Side-chain replacements in a minibinder against bacteriohemerythrin

The target, bacteriohemerythrin: MPVKFLWDLRYSVGDEVIDSQHRRLFDLGNEMQNIQLPEVARTIMNLYRHTREHFDTEEQHMKVIGYHELDQHRELHNGLISGLNSLIEKPVDSVAGLERLKKFVYDWIIDHILNHDKKYFEFSQEKIKRNVTISKEISQ

The starting binder, 72 residues long: MLEEALRRVEEAGKRNTREAYRRAIAAVRRAVRRTGSPEEKRELRRRIKALFRKYGVERSQWYFPIRFLLIQ

This is the structural model for those sequences.
Amino acid sequence: MPVKFLWDLRYSVGDEVIDSQHRRLFDLGNEMQNIQLPEVARTIMNLYRHTREHFDTEEQHMKVIGYHELDQHRELHNGLISGLNSLIEKPVDSVAGLERLKKFVYDWIIDHILNHDKKYFEFSQEKIKRNVTISKEISQ
Amino acid sequence: MLEEALRRVEEAGKRNTREAYRRAIAAVRRAVRRTGSPEEKRELRRRIKALFRKYGVERSQWYFPIRFLLIQ
Repeated sequence: MPVKFLWDLRYSVGDEVIDSQHRRLFDLGNEMQNIQLPEVARTIMNLYRHTREHFDTEEQHMKVIGYHELDQHRELHNGLISGLNSLIEKPVDSVAGLERLKKFVYDWIIDHILNHDKKYFEFSQEKIKRNVTISKEISQ
Repeated sequence: MLEEALRRVEEAGKRNTREAYRRAIAAVRRAVRRTGSPEEKRELRRRIKALFRKYGVERSQWYFPIRFLLIQ
């Protein structure tokens, strides 16, 4: 049976734009789990486009907040984007390779959302809350 | 070639630093480029998977470039 990405509130980071992008990544991840070899190139291209949009949005948010690990996150993002470009140029052409790709995409989406984006946005929300508190104290 | 890649992957698991990850990625890329047979590539995949399990890093984004190199 194919693996499914089931959206629930555990995956929300409290930002509607990011949550919408994560839902689209879940939809693409589910599509990926059901494809055959002739469909790989189109599906990888769609994944590339949505992943790039999401990374650009996330990196802009990190820049505005002043996140000290922005350069490290860009390095991780650039590695994945480069890999997706290589798969567009030389598509996977074996059933075994396709199954490895499906598992990679599943693991990547889960790890990115649960372990990196959620931690970053929890940090950013706490920083915003602290700054509001400081501003109220100064204005008093 | 294969043994150097495995050594660098294990070192990255032990050190958990960006430089160790970069060295491991480079070593695996070289090993994949020089692997002349499907049997050698399957063995590389198997042994790297064992190292990922040993260090609990299969889903770490720092190792995803290595997993990508082994997809095909």

The site is mostly helical. On the target, L76, L87, L101, F104 and W108 offer nonpolar surface, and G79 and G83, having no side chains, allow a close approach. Around them lie the acidic E75, D107 and D111 and the basic K90, R100 and K103. The binder meets this surface mainly with its fourth helix, with further contacts from its second and third helices and its C-terminal residue. Both chains have a Q72, so watch which is meant.

However plausible they look, the structures and binding effects here are all computed, not measured. In each round a script makes one or two replacements in the parent, meaning the best design so far.

Round 1 combines S to E at position 60 with I to E at position 71. The model suggests that this leaves affinity much lower than before. In the parent, loop residue S60 has no lasting contact with the target, while I71, on helix 4, rests against target L101 and F104 and makes a backbone hydrogen bond to R100. The variant cannot be placed reliably on the target. Burying a carboxylate among nonpolar groups is a plausible cause, though the two replacements cannot be separated.

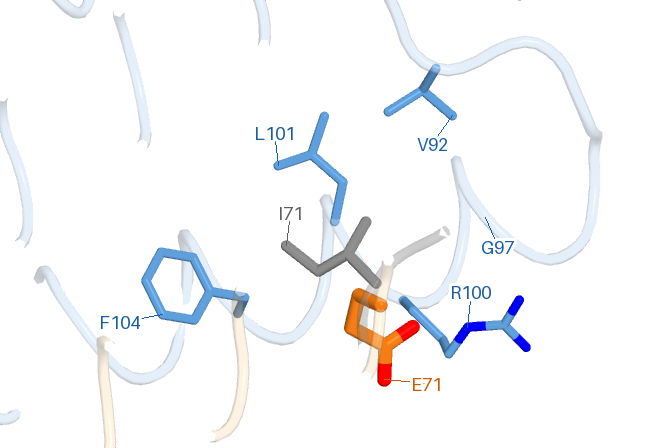
I to E at position 71 near target R100, L101 and F104, with the old side chain gray, the new one orange and target residues blue. In every panel, a dashed line is a polar contact in that particular model; some don't hold up in repeat predictions, and the text doesn't count them.

Round 2 tries F to R at position 64. By the model's reckoning, the variant is a far weaker binder than the parent. The binder's F64, on helix 4, lies against target F104, D107, W108 and D111. Arginine might seem a good partner for the aspartates, but no convincing complex emerges, which suggests that covering the aromatic residues matters more than pairing with the acids.

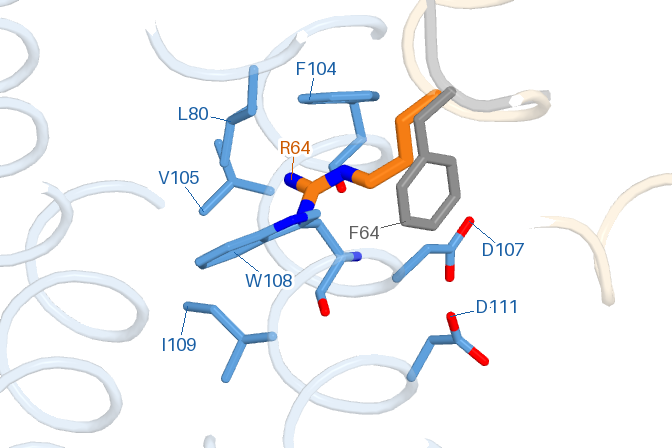
F to R at position 64, with target F104, D107, W108 and D111.

Round 3 pairs S to D at position 60 with L to H at position 70. The likely effect is that binding gets much weaker. The parent's S60 has no regular partner, and L70, on helix 4, only grazes target R100. Such sparse contacts do not explain why the variant's placement becomes uncertain.

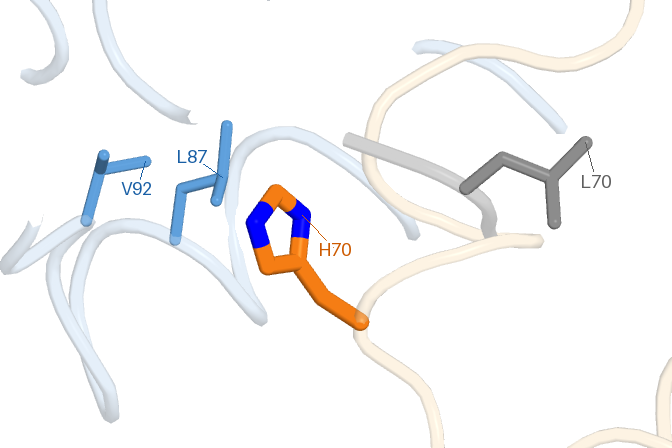
L to H at position 70, with target L87 and V92.

Round 4 makes R to Y at position 45, which is predicted to leave the binder far less able to bind. The binder's R45, on helix 3, leans on target R100 despite their shared positive charge. A neutral residue should relieve any repulsion, yet tyrosine yields no dependable complex. Arginines can stack their flat guanidinium groups, so the pairing may be more useful than it looks.

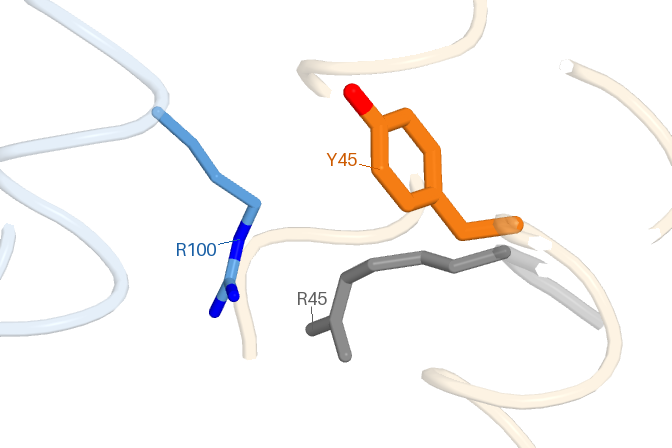
R to Y at position 45, with target R100.

Round 5 introduces E to P at position 58. This variant is predicted to be a weaker binder than the parent. Neither residue engages the target consistently from this loop, but binder Q61 loses its contact with target H116, and binder W62 with target L76. Proline restricts the backbone and may shift the start of helix 4.

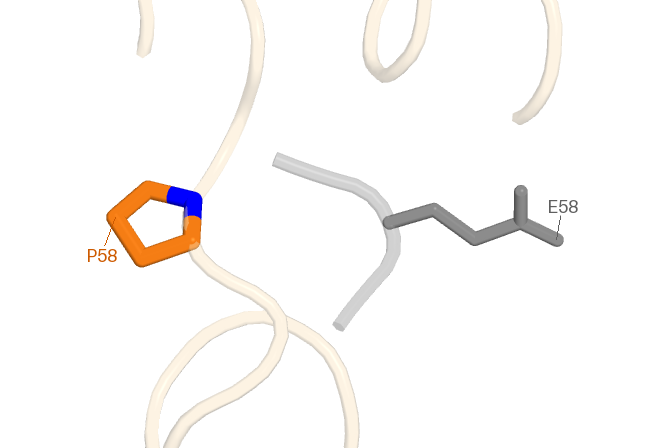
E to P at position 58, with no target residue near enough to draw.

Round 6 joins R to G at position 59 with Q to D at position 61. As a result, computed affinity decreases sharply. The parent's R59 is a loop residue without a steady partner, whereas Q61, on helix 4, touches target L76 and H116. No clear binding arrangement remains. Glycine could loosen the loop, the shorter, charged aspartate could fit poorly beside leucine, or both.

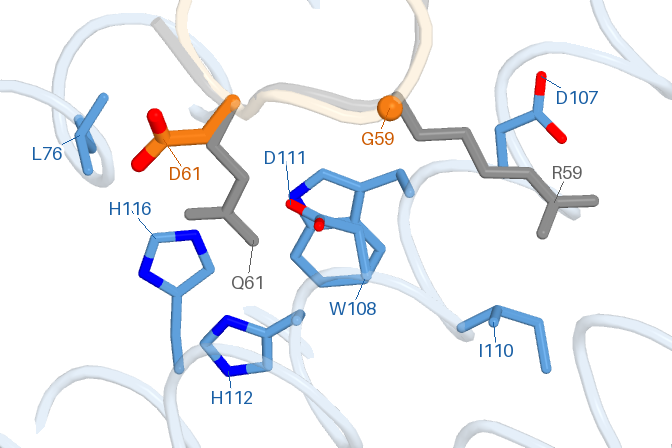
R to G at position 59 and Q to D at position 61, with target L76, D111 and H116.

Round 7 makes R to K at position 67 and F to N at position 68. The model suggests that affinity ends up far lower. On the parent's helix 4, R67 forms a salt bridge with target D107 and lies against F104, near K103, while binder F68 covers target G83 and L87. The variant's contacts are uncertain. Lysine keeps the charge but changes its geometry, and asparagine brings a polar amide to a nonpolar patch, so either could be costly.

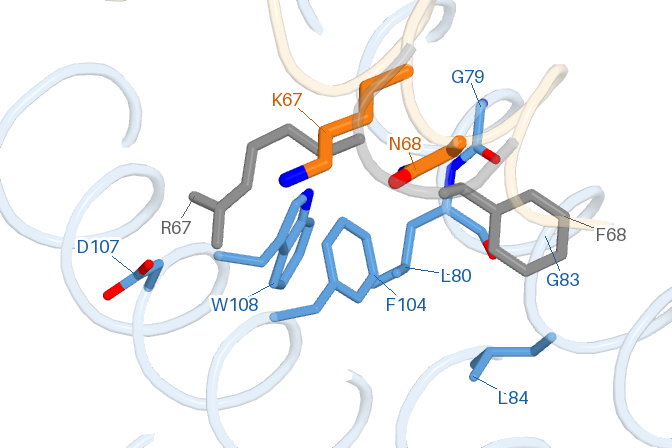
R to K at position 67 and F to N at position 68, with target G83, F104 and D107.

Round 8 tries F to L at position 64. By the model's reckoning, this is a weaker binder than the parent. Leucine still reaches target F104 but no longer D107, W108 or D111, and binder R67 is no longer close to target K103. Hydrophobicity alone seems insufficient here: a broad ring probably spans surface that leucine cannot.

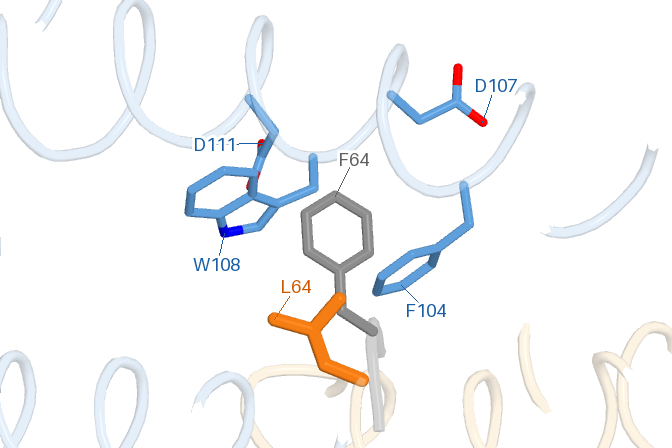
F to L at position 64, with target F104, D107, W108 and D111.

Round 9 combines R to D at position 45 with R to Y at position 67. The expected effect is much weaker binding. Aspartate could in principle attract target R100, but tyrosine cannot keep the salt bridge to target D107. With no trustworthy structure for the complex, neither replacement can be singled out.

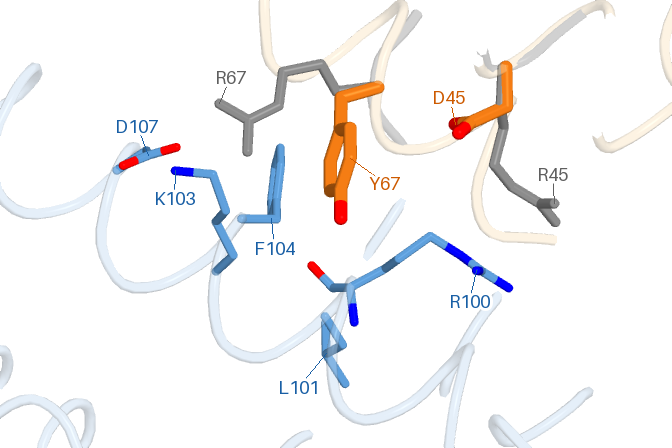
R to D at position 45 and R to Y at position 67, with target R100, F104 and D107.

Round 10 tests R to K at position 45. In the model, it leaves the binder much less able to bind. Lysine preserves the charge that sat beside target R100, yet the variant finds no settled position. Together with round 4, this points to something particular to arginine, perhaps its flat tip.

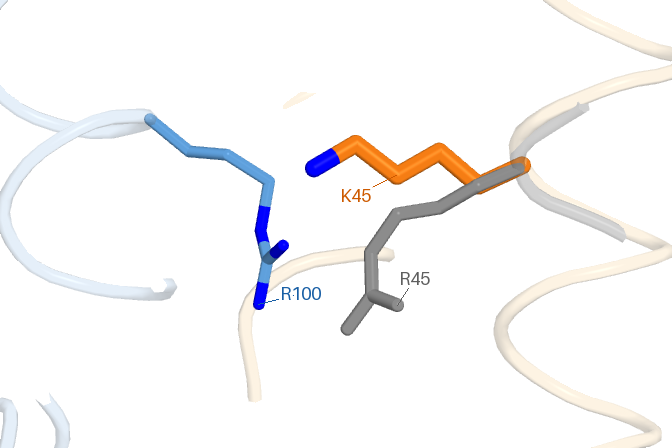
R to K at position 45, with target R100.

Round 11, still working from the starting design, makes R to S at position 18. The variant is computed to be a stronger binder than the parent. On helix 2, R18 lay against target Q72 and formed a salt bridge with E75; serine instead hydrogen-bonds to target Q72. The bridge may be dispensable because binder R22 also pairs with E75, and a short side chain gives up less freedom on binding. This design becomes the parent.

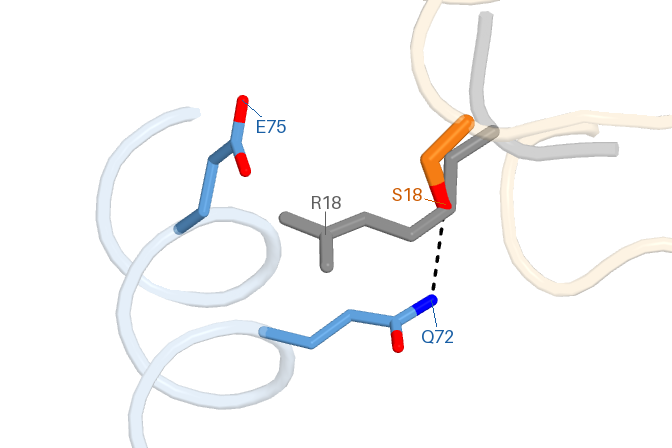
R to S at position 18, with target Q72 and E75.

Round 12 tries Q to H at position 72 of the binder. As a result, predicted affinity falls steeply. The parent's terminal glutamine touches target L87 and hydrogen-bonds to the backbone of K90, in a target loop. Histidine gives no reliable complex, perhaps because its ring cannot put a hydrogen-bonding group where the flexible amide does.

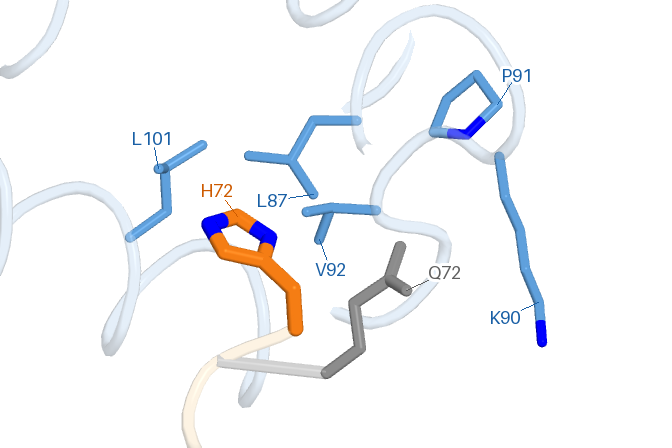
Q to H at position 72, with target L87, K90 and V92.

Round 13 pairs R to F at position 45 with R to Q at position 67. The model suggests that this leaves affinity far below the parent's. The arginine beside target R100 and the charge that paired with target D107 disappear together, and the variant's placement is unresolved. Either loss could contribute.

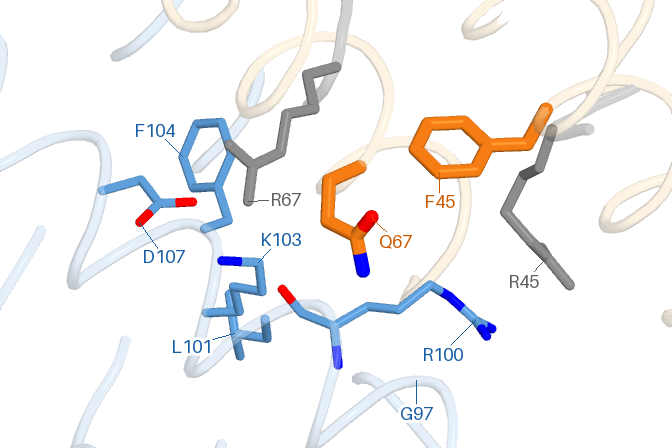
R to F at position 45 and R to Q at position 67, with target R100, F104 and D107.

Round 14 makes F to I at position 64 and Q to M at position 72. By the model's reckoning, the variant binds far more weakly. Its contacts cannot be read with confidence, but isoleucine lacks the ring that met target F104 and W108, and methionine has no amide to offer the backbone of target K90. Both may matter.

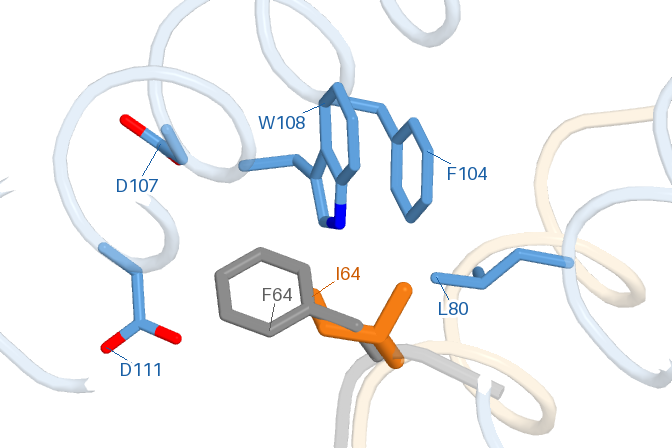
F to I at position 64, with target F104, D107 and W108.

Round 15 introduces Q to L at position 61. The likely effect is that binding weakens greatly. In this parent, Q61 rests against target Q72 and L76. Leucine would seem to suit L76, so those contacts do not readily explain the lack of a well-defined complex. The partly polar surroundings may favor an amide.

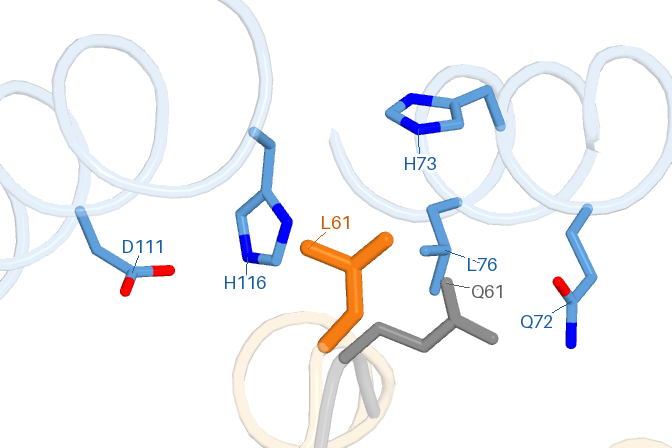
Q to L at position 61, with target Q72, L76 and H116.

Round 16 tests Q to L at position 72, which is expected to leave the binder far less able to bind. Leucine could suit target L87, but its side chain cannot hydrogen-bond to the K90 backbone. The model settles on no arrangement, consistent with that bond helping to hold the binder's end in place.

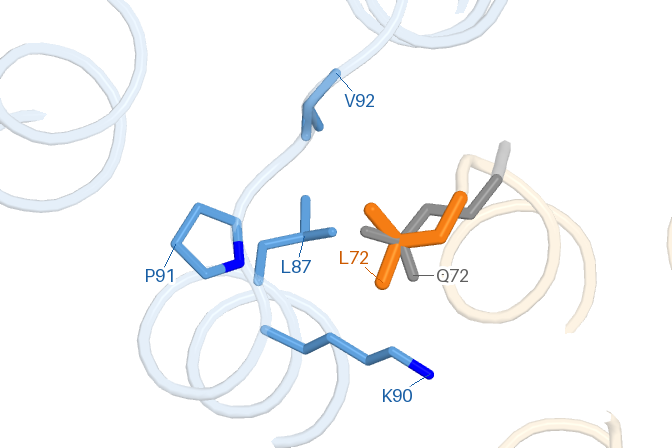
Q to L at position 72, with target L87, K90, P91 and V92.

Round 17 combines F to L at position 64 with Q to E at position 72. The variant is modelled as a much weaker binder than the parent, and its position on the target is unclear. Leucine already covered less surface in round 8. Glutamate may add to the cost, since it keeps glutamine's shape but normally cannot donate a side-chain hydrogen bond.

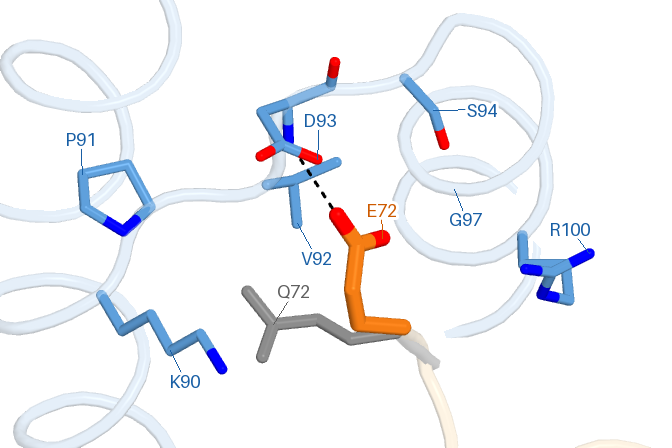
Q to E at position 72, with target K90, V92 and R100.

Round 18 tries Q to F at position 72. As a result, computed affinity decreases. The contacts with target L87 and K90 give way to a backbone hydrogen bond with target R100, while binder Q61 gains a hydrogen bond to target Q72. These additions apparently do not repay the loss.

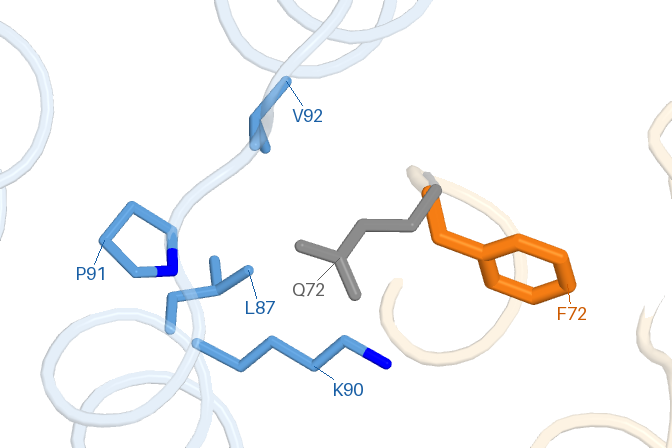
Q to F at position 72, with target L87, K90, P91 and V92.

Round 19 makes F to Y at position 64 and F to I at position 68. The model suggests that this leaves affinity far higher than before. Y64 keeps the contacts with target F104, D107, W108 and D111, and I68 keeps those this parent makes with target G83, L84, L87 and F104. Elsewhere, binder R29 gains a hydrogen bond to target S82, binder P65 meets target G79, binder K41 nears the like-charged target K90, and binder Q61 leaves target Q72. The smaller isoleucine may let the helix sit closer, and tyrosine's hydroxyl may suit the acidic neighbors, but neither can be credited alone. Both are kept.

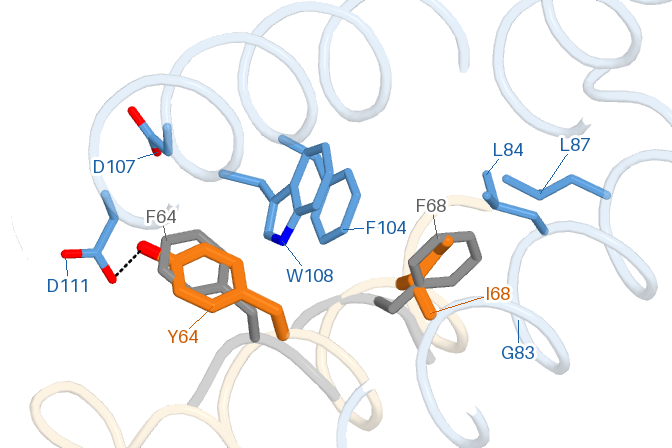
F to Y at position 64 and F to I at position 68, with target G83, L87, F104 and W108.

The best design carries S18, Y64 and I68 and is predicted to bind far more strongly than the start, through a confidently modelled interface: MLEEALRRVEEAGKRNTSEAYRRAIAAVRRAVRRTGSPEEKRELRRRIKALFRKYGVERSQWYYPIRILLIQ

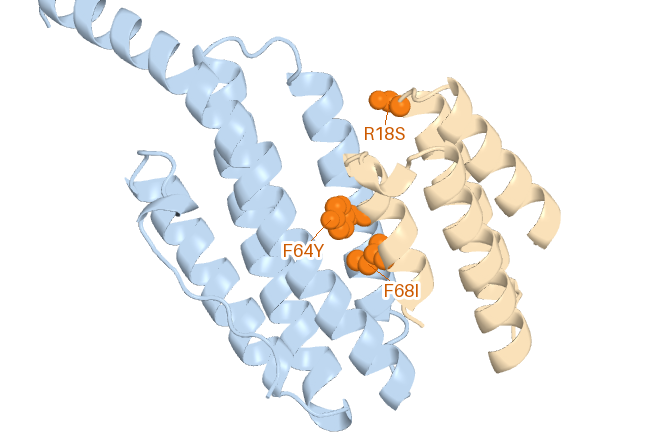
The final complex, with the target pale blue, the binder pale orange and side chains that differ from the start as orange spheres.

For this target, the predictions favor an interface carried by binder helix 4: an aromatic ring at position 64 against target F104 and W108, a nonpolar side chain at 68 over G83, L84 and L87, and isoleucine at 71 against L101 and F104. Tyrosine at 64 with isoleucine at 68 is the best combination tried. Binder Q61 and W62 cover target L76, and binder R67 pairs with target D107. Positions 67, 68 and 71 change only alongside others, and 62 never changes, so their preferences are less certain.

Around that core, the predictions favor arginine at 45, glutamine at 72 for the target's K90 backbone, and a small polar serine at 18, which in the final complex hydrogen-bonds to target E75 alongside the salt bridge from binder R22. They disfavor losing the ring at 64, placing charges or amides against the nonpolar patch, and putting proline at 58. They also caution against removing the arginine at 45 simply because it faces a like charge.